# Mutating a minibinder against a putative pterin-4-alpha-carbinolamine dehydratase

The binder covers one face of a target helix, a neighbouring strand and nearby loops, a surface that mixes nonpolar side chains with histidines and a few charges. The target is a putative pterin-4-alpha-carbinolamine dehydratase from Actinomycetes, and the binder is a three-helix protein of 63 residues.

Target sequence: MTLQPLPEEEITAHLAGLPGWEREDHAIARTFKHTYHECVHMAMYVAAKAREVGHHPDVHITWQRIRFVITTHDAGNRLTAKDFELAHHIDAIAAGHGAESPSPMSPLFTPKGRQRI

Starting binder: QMSMEELAKEIIEEIRKMGGKDEEEMEEYREILMDIAKNGDDSQKPFLKSILNSMKRHREKQQ

Predicted complex (target, then binder):
């Protein structure tokens, strides 16, 4: 049964193999940058893969970003092997769509907030 | 509130409003979403809801 929460040592080992994914409490998350149309396309392909493997992320599309958050609700909202398996699938889909990690200094989101839109 | 099927249909309509898709692409997305709605369970509802809400917010900002 892969629904058992993973020990912290295994979580650390899995995350080492998933650059770009970050732990957020009892979940893992990653954001990708692409055009809005491609973020929607990615969400549809991720939805199909999630259905195939029987595990689903939370998905958030905002402007030119798509964010995935993964945890196992059936394990009491803890991390399991299924979460990391799904993260690898999402990375493969994102690579096939040419998605990138977001730029820290996007012109639309300057650190000073002078561009409020 | 909304069923899985209703959420899937709403997402399909939002994709249609987005534009730039031919009939073959639309049918592919319909097959994906309707399979999830028919063969999934309620644990998948937040997933569909987050997609739909994100697309609606984006479309409202474009007006």
């Amino acid at each position: 049964m892969t629904l058992q929460p993973l020990p912290e040592e295994e979580i650390t080992a899995h995350l080492a193999g998933l650059p770009g994914w970050e732990r957020e409490d009892h979940a893992i998350a990653r954001t990708f940058k692409h055009t809005y149309h491609e973020c929607v396309h990615m969400a549809m392909y991720v939805a199909a893969k999630a259905r195939e493997v029987g595990h689903h992320p939370d998905v958030h599309i905002t402007w030119q970003r798509i964010r995935f958050v993964i945890t196992t609700h059936d394990a009491g909202n803890r991390l399991t092997a299924k979460d990391f398996e799904l993260a690898h699938h999402i990375d493969a889909i994102a690579a096939g769509h040419g998605a990138e990690s977001p730029s820290p200094m996007s012109p639309l989101f300057t650190p000073k907030g002078r561009q409020r839109i | 509130q909304m069923s899985m099927e209703e959420l899937a249909k709403e997402i399909i309509e939002e994709i249609r409003k987005m534009g730039g898709k031919d009939e073959e692409e639309m049918e592919e997305y319909r097959e994906i979403l309707m399979d999830i709605a028919k063969n999934g369970d309620d644990s998948q509802k937040p997933f569909l809801k987050s997609i739909l809400n994100s697309m609606k917010r984006h479309r409202e900002k474009q007006q």

All structures and binding effects here are computed and would need confirming by experiment. Each round mutates the parent, meaning the best design so far.

Round 1. Glu28Asp/Ile32Thr alters binder helix 2, where Glu28 grazes target Tyr45 and Ile32 rests on target Ala47 and Ala48. The pair is expected to reduce affinity sharply and is dropped. No reliable bound structure emerges. A smaller, more polar threonine may cover the alanines poorly, but the two effects cannot be separated.

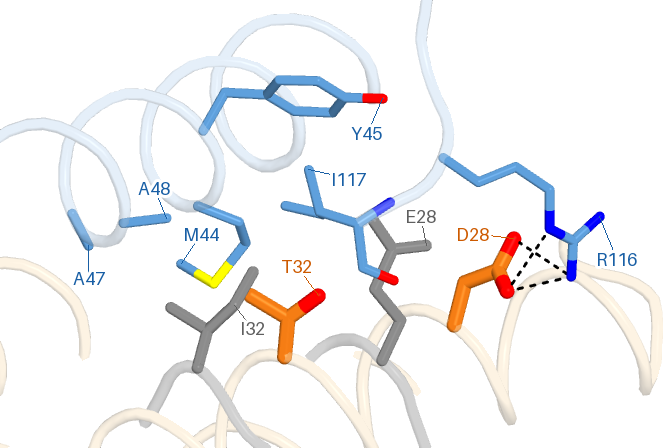
Glu28Asp/Ile32Thr near target Met44, Tyr45, Ala47 and Ala48, with old side chains gray, new ones orange and target residues blue. Only one of the repeated predictions is pictured each time, with dashes for its possible hydrogen bonds; some don't hold up in repeat predictions, and the text doesn't count them.

Round 2. Glu28Met/Asn39Gly replaces helix 2 residues that only brush target Tyr45 and Arg51, respectively. Predicted affinity is about unchanged, so the parent stays. Met28 lies against Tyr45 and Gly39 remains marginal, suggesting that extra packing at this edge is worth little.

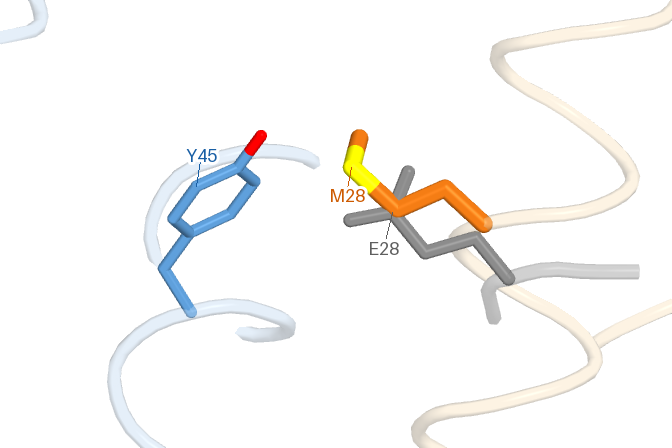
Glu28Met beside target Tyr45.

Round 3. Leu33Phe enlarges a helix 2 side chain that sits against target Met44. It is expected to reduce affinity and is set aside. The complex cannot be modelled with confidence, so crowding by the rigid ring is only a possible explanation.

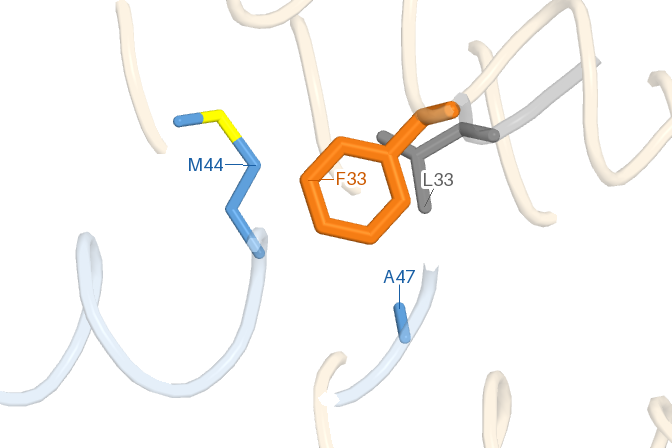
Leu33Phe with target Met44 and Ala47.

Round 4. Gln44Ser shortens a helix 3 residue that leans on target His56. Expected affinity holds level, and the parent is retained. Serine scarcely reaches the histidine, which suggests that the original contact contributes little.

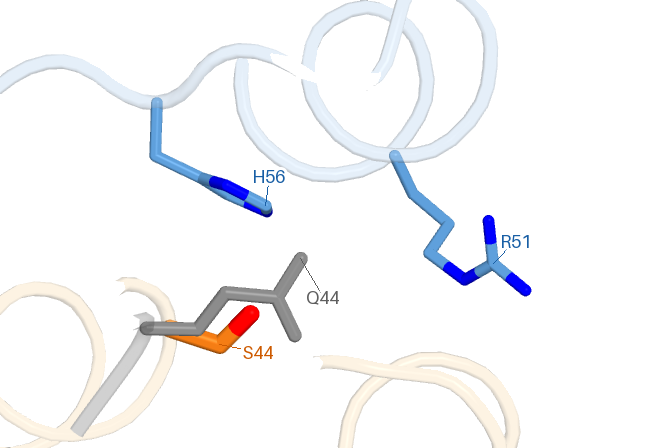
Gln44Ser near target Arg51 and His56.

Round 5. Lys21Phe changes the loop after binder helix 1, where lysine lies against target His41 and hydrogen-bonds to it. The mutation is expected to enhance affinity greatly, and this design becomes the parent. Phe21 settles on target His37 and Val40, and the binder shifts, bringing its Glu25 into a hydrogen bond with His37 and its Glu28 against target Tyr45. The ring probably covers this partly nonpolar patch better than a flexible, charged lysine, though the repositioning may also help.

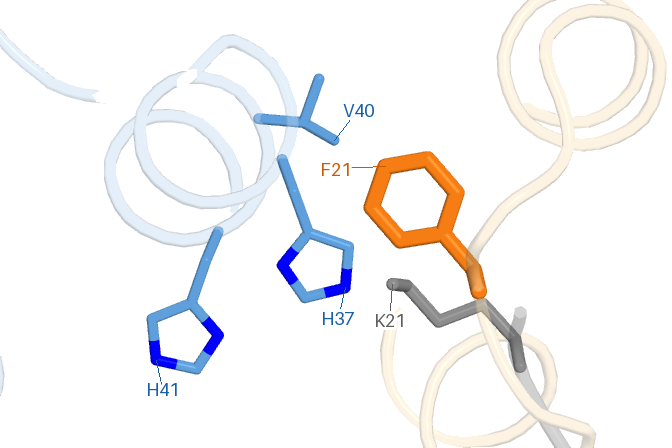
Lys21Phe with target His37, Val40 and His41.

Round 6. Ile15Met replaces a helix 1 residue that now touches target Val40 and Met44. Reduced affinity is expected, so isoleucine stays. Methionine finds no stable contact, and binder Ile32 also loses touch with Met44. The branched, less flexible isoleucine may be better at holding this nonpolar cluster together.

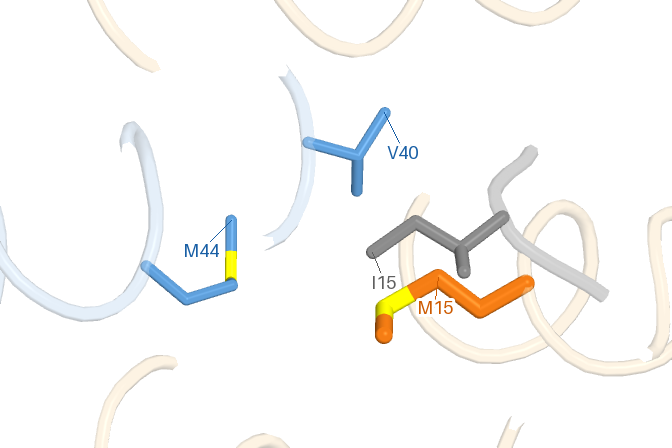
Ile15Met near target Val40 and Met44.

Round 7. Glu27Arg reverses a charge on helix 2, at a position without consistent target contact. The affinity prediction hardly moves, and the parent stands. Arginine finds no lasting partner either, as would fit a position facing solvent.

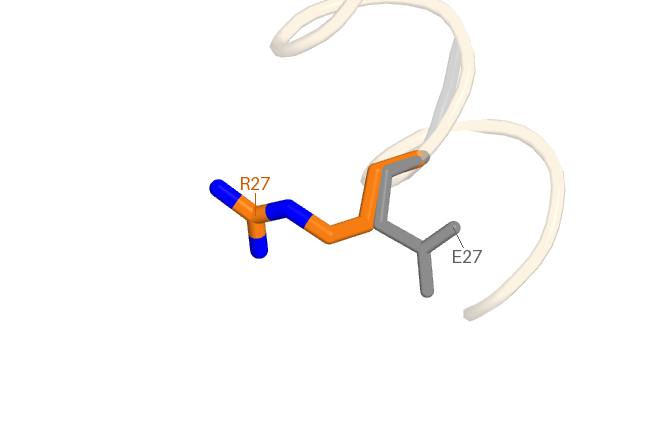
Glu27Arg, with the old binder overlaid on the new pose and no target residue near enough to draw.

Round 8. Tyr29Arg/Ile36Leu changes two helix 2 residues: Tyr29 hydrogen-bonds to target His41 and touches target Met44, while Ile36 meets target Ala47 and Arg51. Together they are expected to reduce affinity severely, and neither is kept. Both replacements retain those partners, but the binder shifts and its Ile15 and Phe21 come away from target Val40. Placing a charge beside Met44 may be costly, although leucine could share the blame.

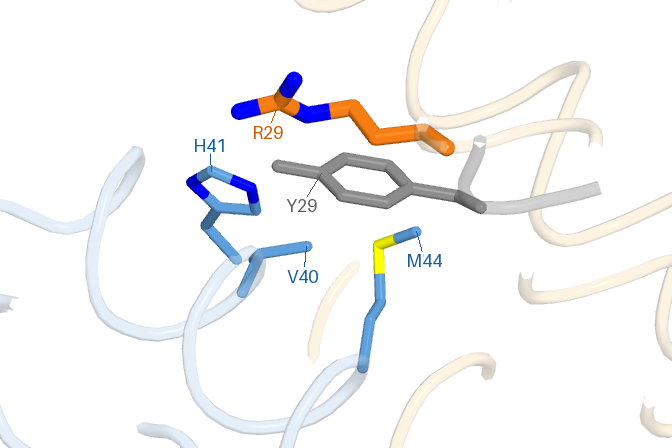
Tyr29Arg with target Val40, His41 and Met44.

Round 9. Pro46Arg replaces a helix 3 proline that has no regular partner on the target. This is expected to reduce affinity and is discarded. Arginine reaches target His73, while the bond from binder Glu25 to target His37 disappears. The contacts do not clearly explain the loss; proline may help shape the start of its helix.

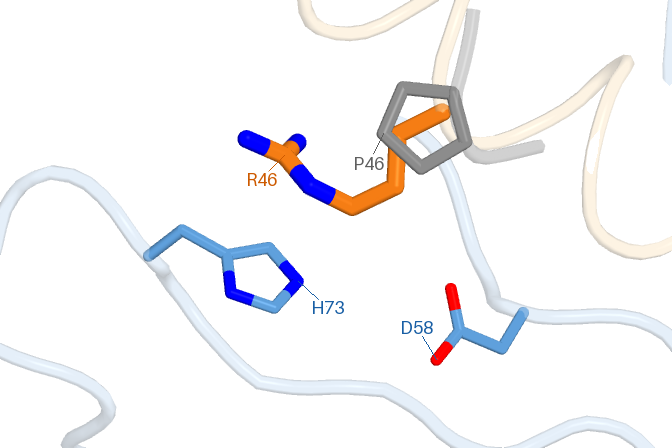
Pro46Arg near target Asp58 and His73.

Round 10. Glu25Asp shortens the helix 2 side chain that hydrogen-bonds to target His37. With affinity expected to fall, the parent keeps glutamate. Aspartate merely skims target His41. Since the charge is conserved, lost reach or aspartate's weaker preference for helices is a plausible cause.

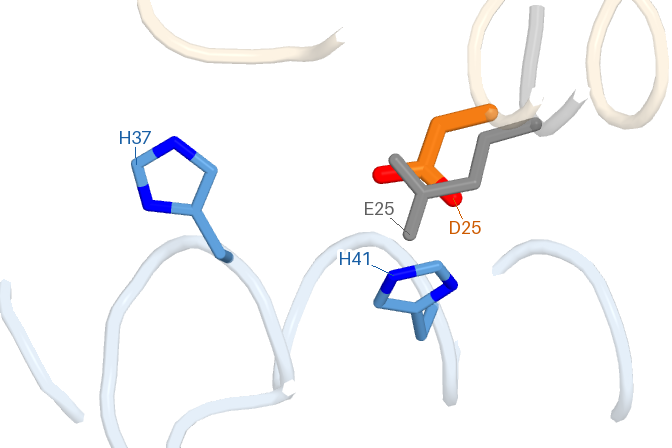
Glu25Asp with target His37 and His41.

Round 11. Met55Trp puts a large ring on helix 3, where methionine contacts target Val40 and Ile61. A large reduction in affinity is expected, and methionine is retained. Tryptophan keeps both partners and adds target Met44, but binder Ser54 no longer rests on Ile61. The bulk probably disturbs the fit of helix 3 against the strand.

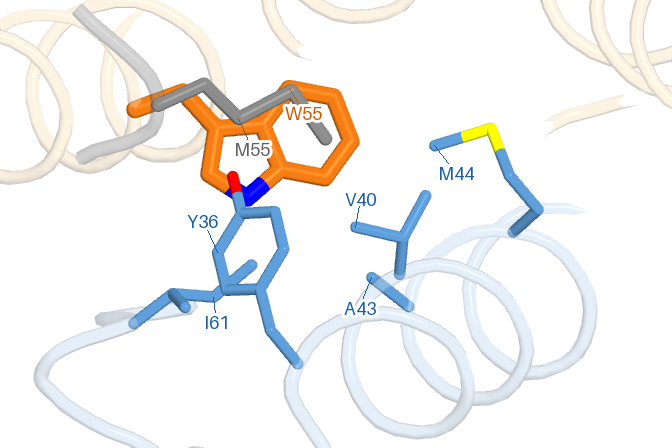
Met55Trp among target Tyr36, Val40, Ala43, Met44 and Ile61.

Round 12. Ser50Leu removes a helix 3 hydroxyl that hydrogen-bonds to the backbone of target Val59. No appreciable change in affinity is expected, so the parent stays. Leucine lies against target Asp58 instead, and the added packing may roughly repay the lost bond.

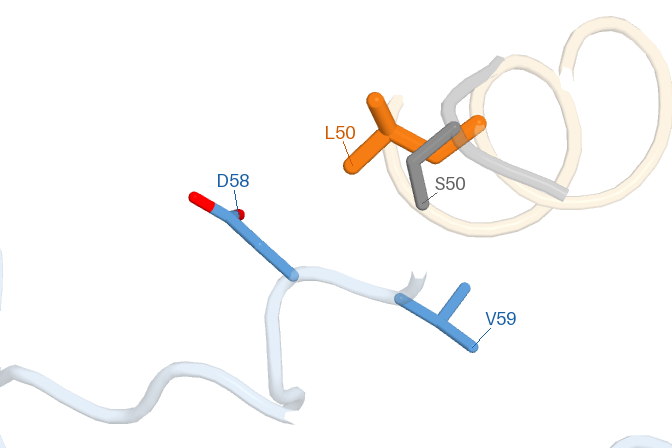
Ser50Leu beside target Asp58 and Val59.

Round 13. Ser50Asn/His58Ile changes that same serine, bonded to target Val59, and a histidine farther along helix 3 that touches target Tyr36. The combination is expected to enhance affinity substantially and becomes the parent. Asn50 contacts Val59 without the backbone bond, while Ile58 nestles among target Tyr36, Ile61, Thr62 and Trp63. Binder Gln62 also reaches Trp63. Isoleucine plausibly suits this largely nonpolar patch, but neither mutation is tested alone, so the credit belongs to the pair.

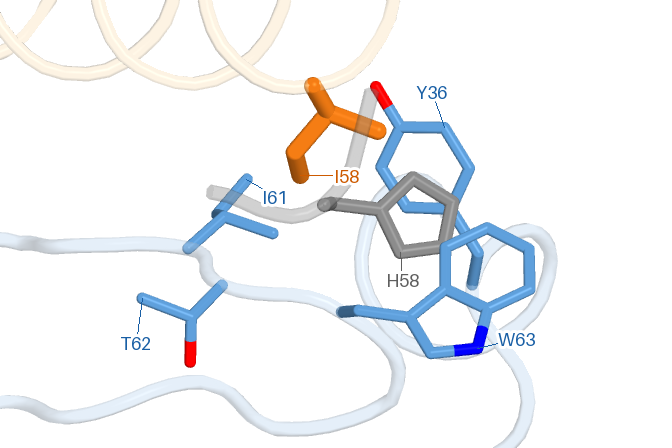
His58Ile among target Tyr36, Ile61, Thr62 and Trp63.

Round 14. Tyr29Phe removes the hydroxyl from a helix 2 residue that hydrogen-bonds to target His41 and lies across it and target Met44. Affinity is expected to remain similar, and tyrosine stays. Phenylalanine preserves both packing contacts without the bond, suggesting that the ring matters more than its hydroxyl.

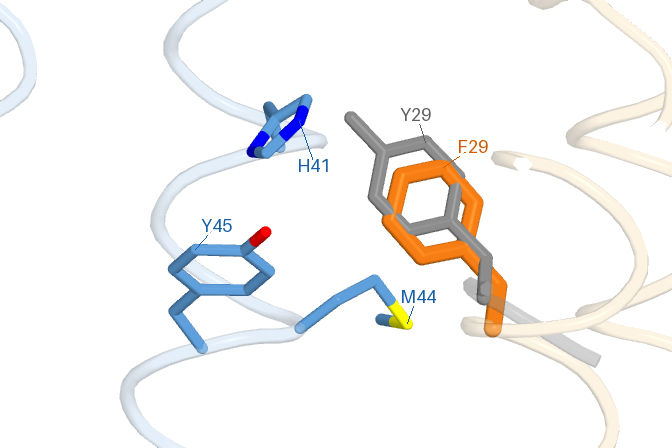
Tyr29Phe with target His41, Met44 and Tyr45.

Round 15. Asn50Gln lengthens the helix 3 amide that touches target Val59. It is expected to enhance affinity and is carried forward. Gln50 lies along target Asp58 and Val59, hydrogen-bonding to Asp58 and to the Val59 backbone. The extra methylene seems to let it combine polar bonding with packing, where serine, leucine and asparagine each supply only one.

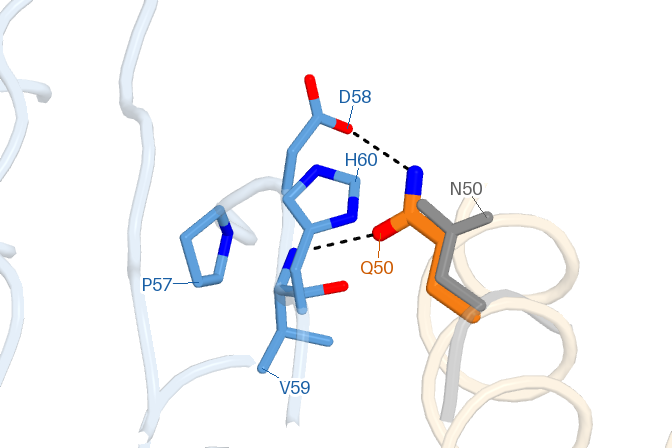
Asn50Gln alongside target Pro57, Asp58, Val59 and His60.

Round 16. Gly20Glu/Ile36Glu adds acids in the binder loop, where Gly20 grazes target His37 and Gln115, and on helix 2, where Ile36 meets target Ala47 and Arg51. The predicted effect on affinity is negligible, and the parent is unchanged. Glu20 hydrogen-bonds to His37 and Glu36 to target His56, but binder Glu25 and Ser43 lose their respective bonds to those histidines. The new bonds may simply replace the old.

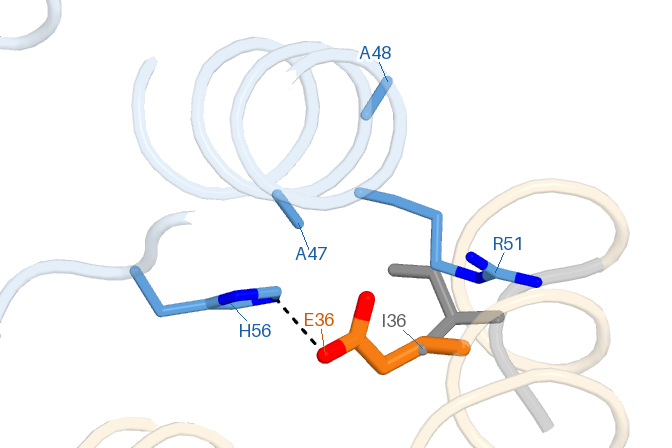
Ile36Glu, from the double mutation, with target Ala47, Ala48, Arg51 and His56.

Round 17. Ile36Glu alone replaces the isoleucine against target Ala47 and Arg51. Expected affinity is again about the same, so it is not adopted. Glutamate keeps Arg51, leaves Ala47 and hydrogen-bonds to target His56, while the backbone of binder Ser43 loses its bond there. This looks like an even trade, and it implies that Gly20Glu adds little.

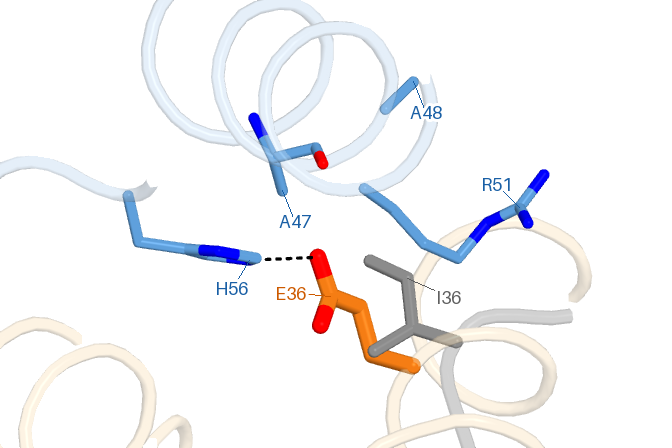
Ile36Glu alone, with target Ala47, Ala48, Arg51 and His56.

The best design is the parent from round 15, which carries Lys21Phe/Ser50Gln/His58Ile relative to the start. Its interface is confidently modelled, and its mutations together are expected to enhance affinity greatly.

Final binder: QMSMEELAKEIIEEIRKMGGFDEEEMEEYREILMDIAKNGDDSQKPFLKQILNSMKRIREKQQ

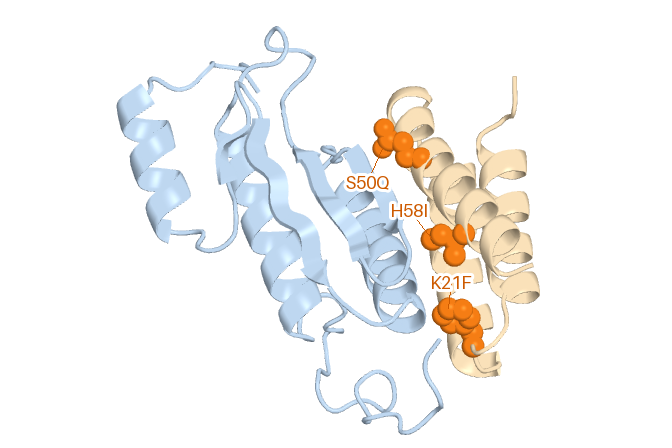
The final complex, with the target pale blue, the binder pale orange and side chains that differ from the start as orange spheres.

The predictions favor a binder that covers the target helix with well-fitted nonpolar side chains. Binder Ile15, Leu33, Ile32, Ile51 and Met55 gather around target Val40 and Met44, and binder Phe47, never varied, bridges the helix and strand. Aromatic rings appear to suit binder position 21, against target His37 and Val40, and position 29, against target His41 and Met44. Along the strand, the favored combination is glutamine at binder position 50, long enough to bond with target Asp58 and Val59, and isoleucine at position 58, beside target Tyr36 and Trp63. At binder position 25, glutamate is preferred to aspartate.

The predictions disfavor large rings at binder positions 33 and 55, methionine at 15 and arginine at 46, as well as the pairs Glu28Asp/Ile32Thr and Tyr29Arg/Ile36Leu. Binder positions 27 and 44 tolerate the changes tried, and a new hydrogen bond is expected to offer little when it displaces an existing one.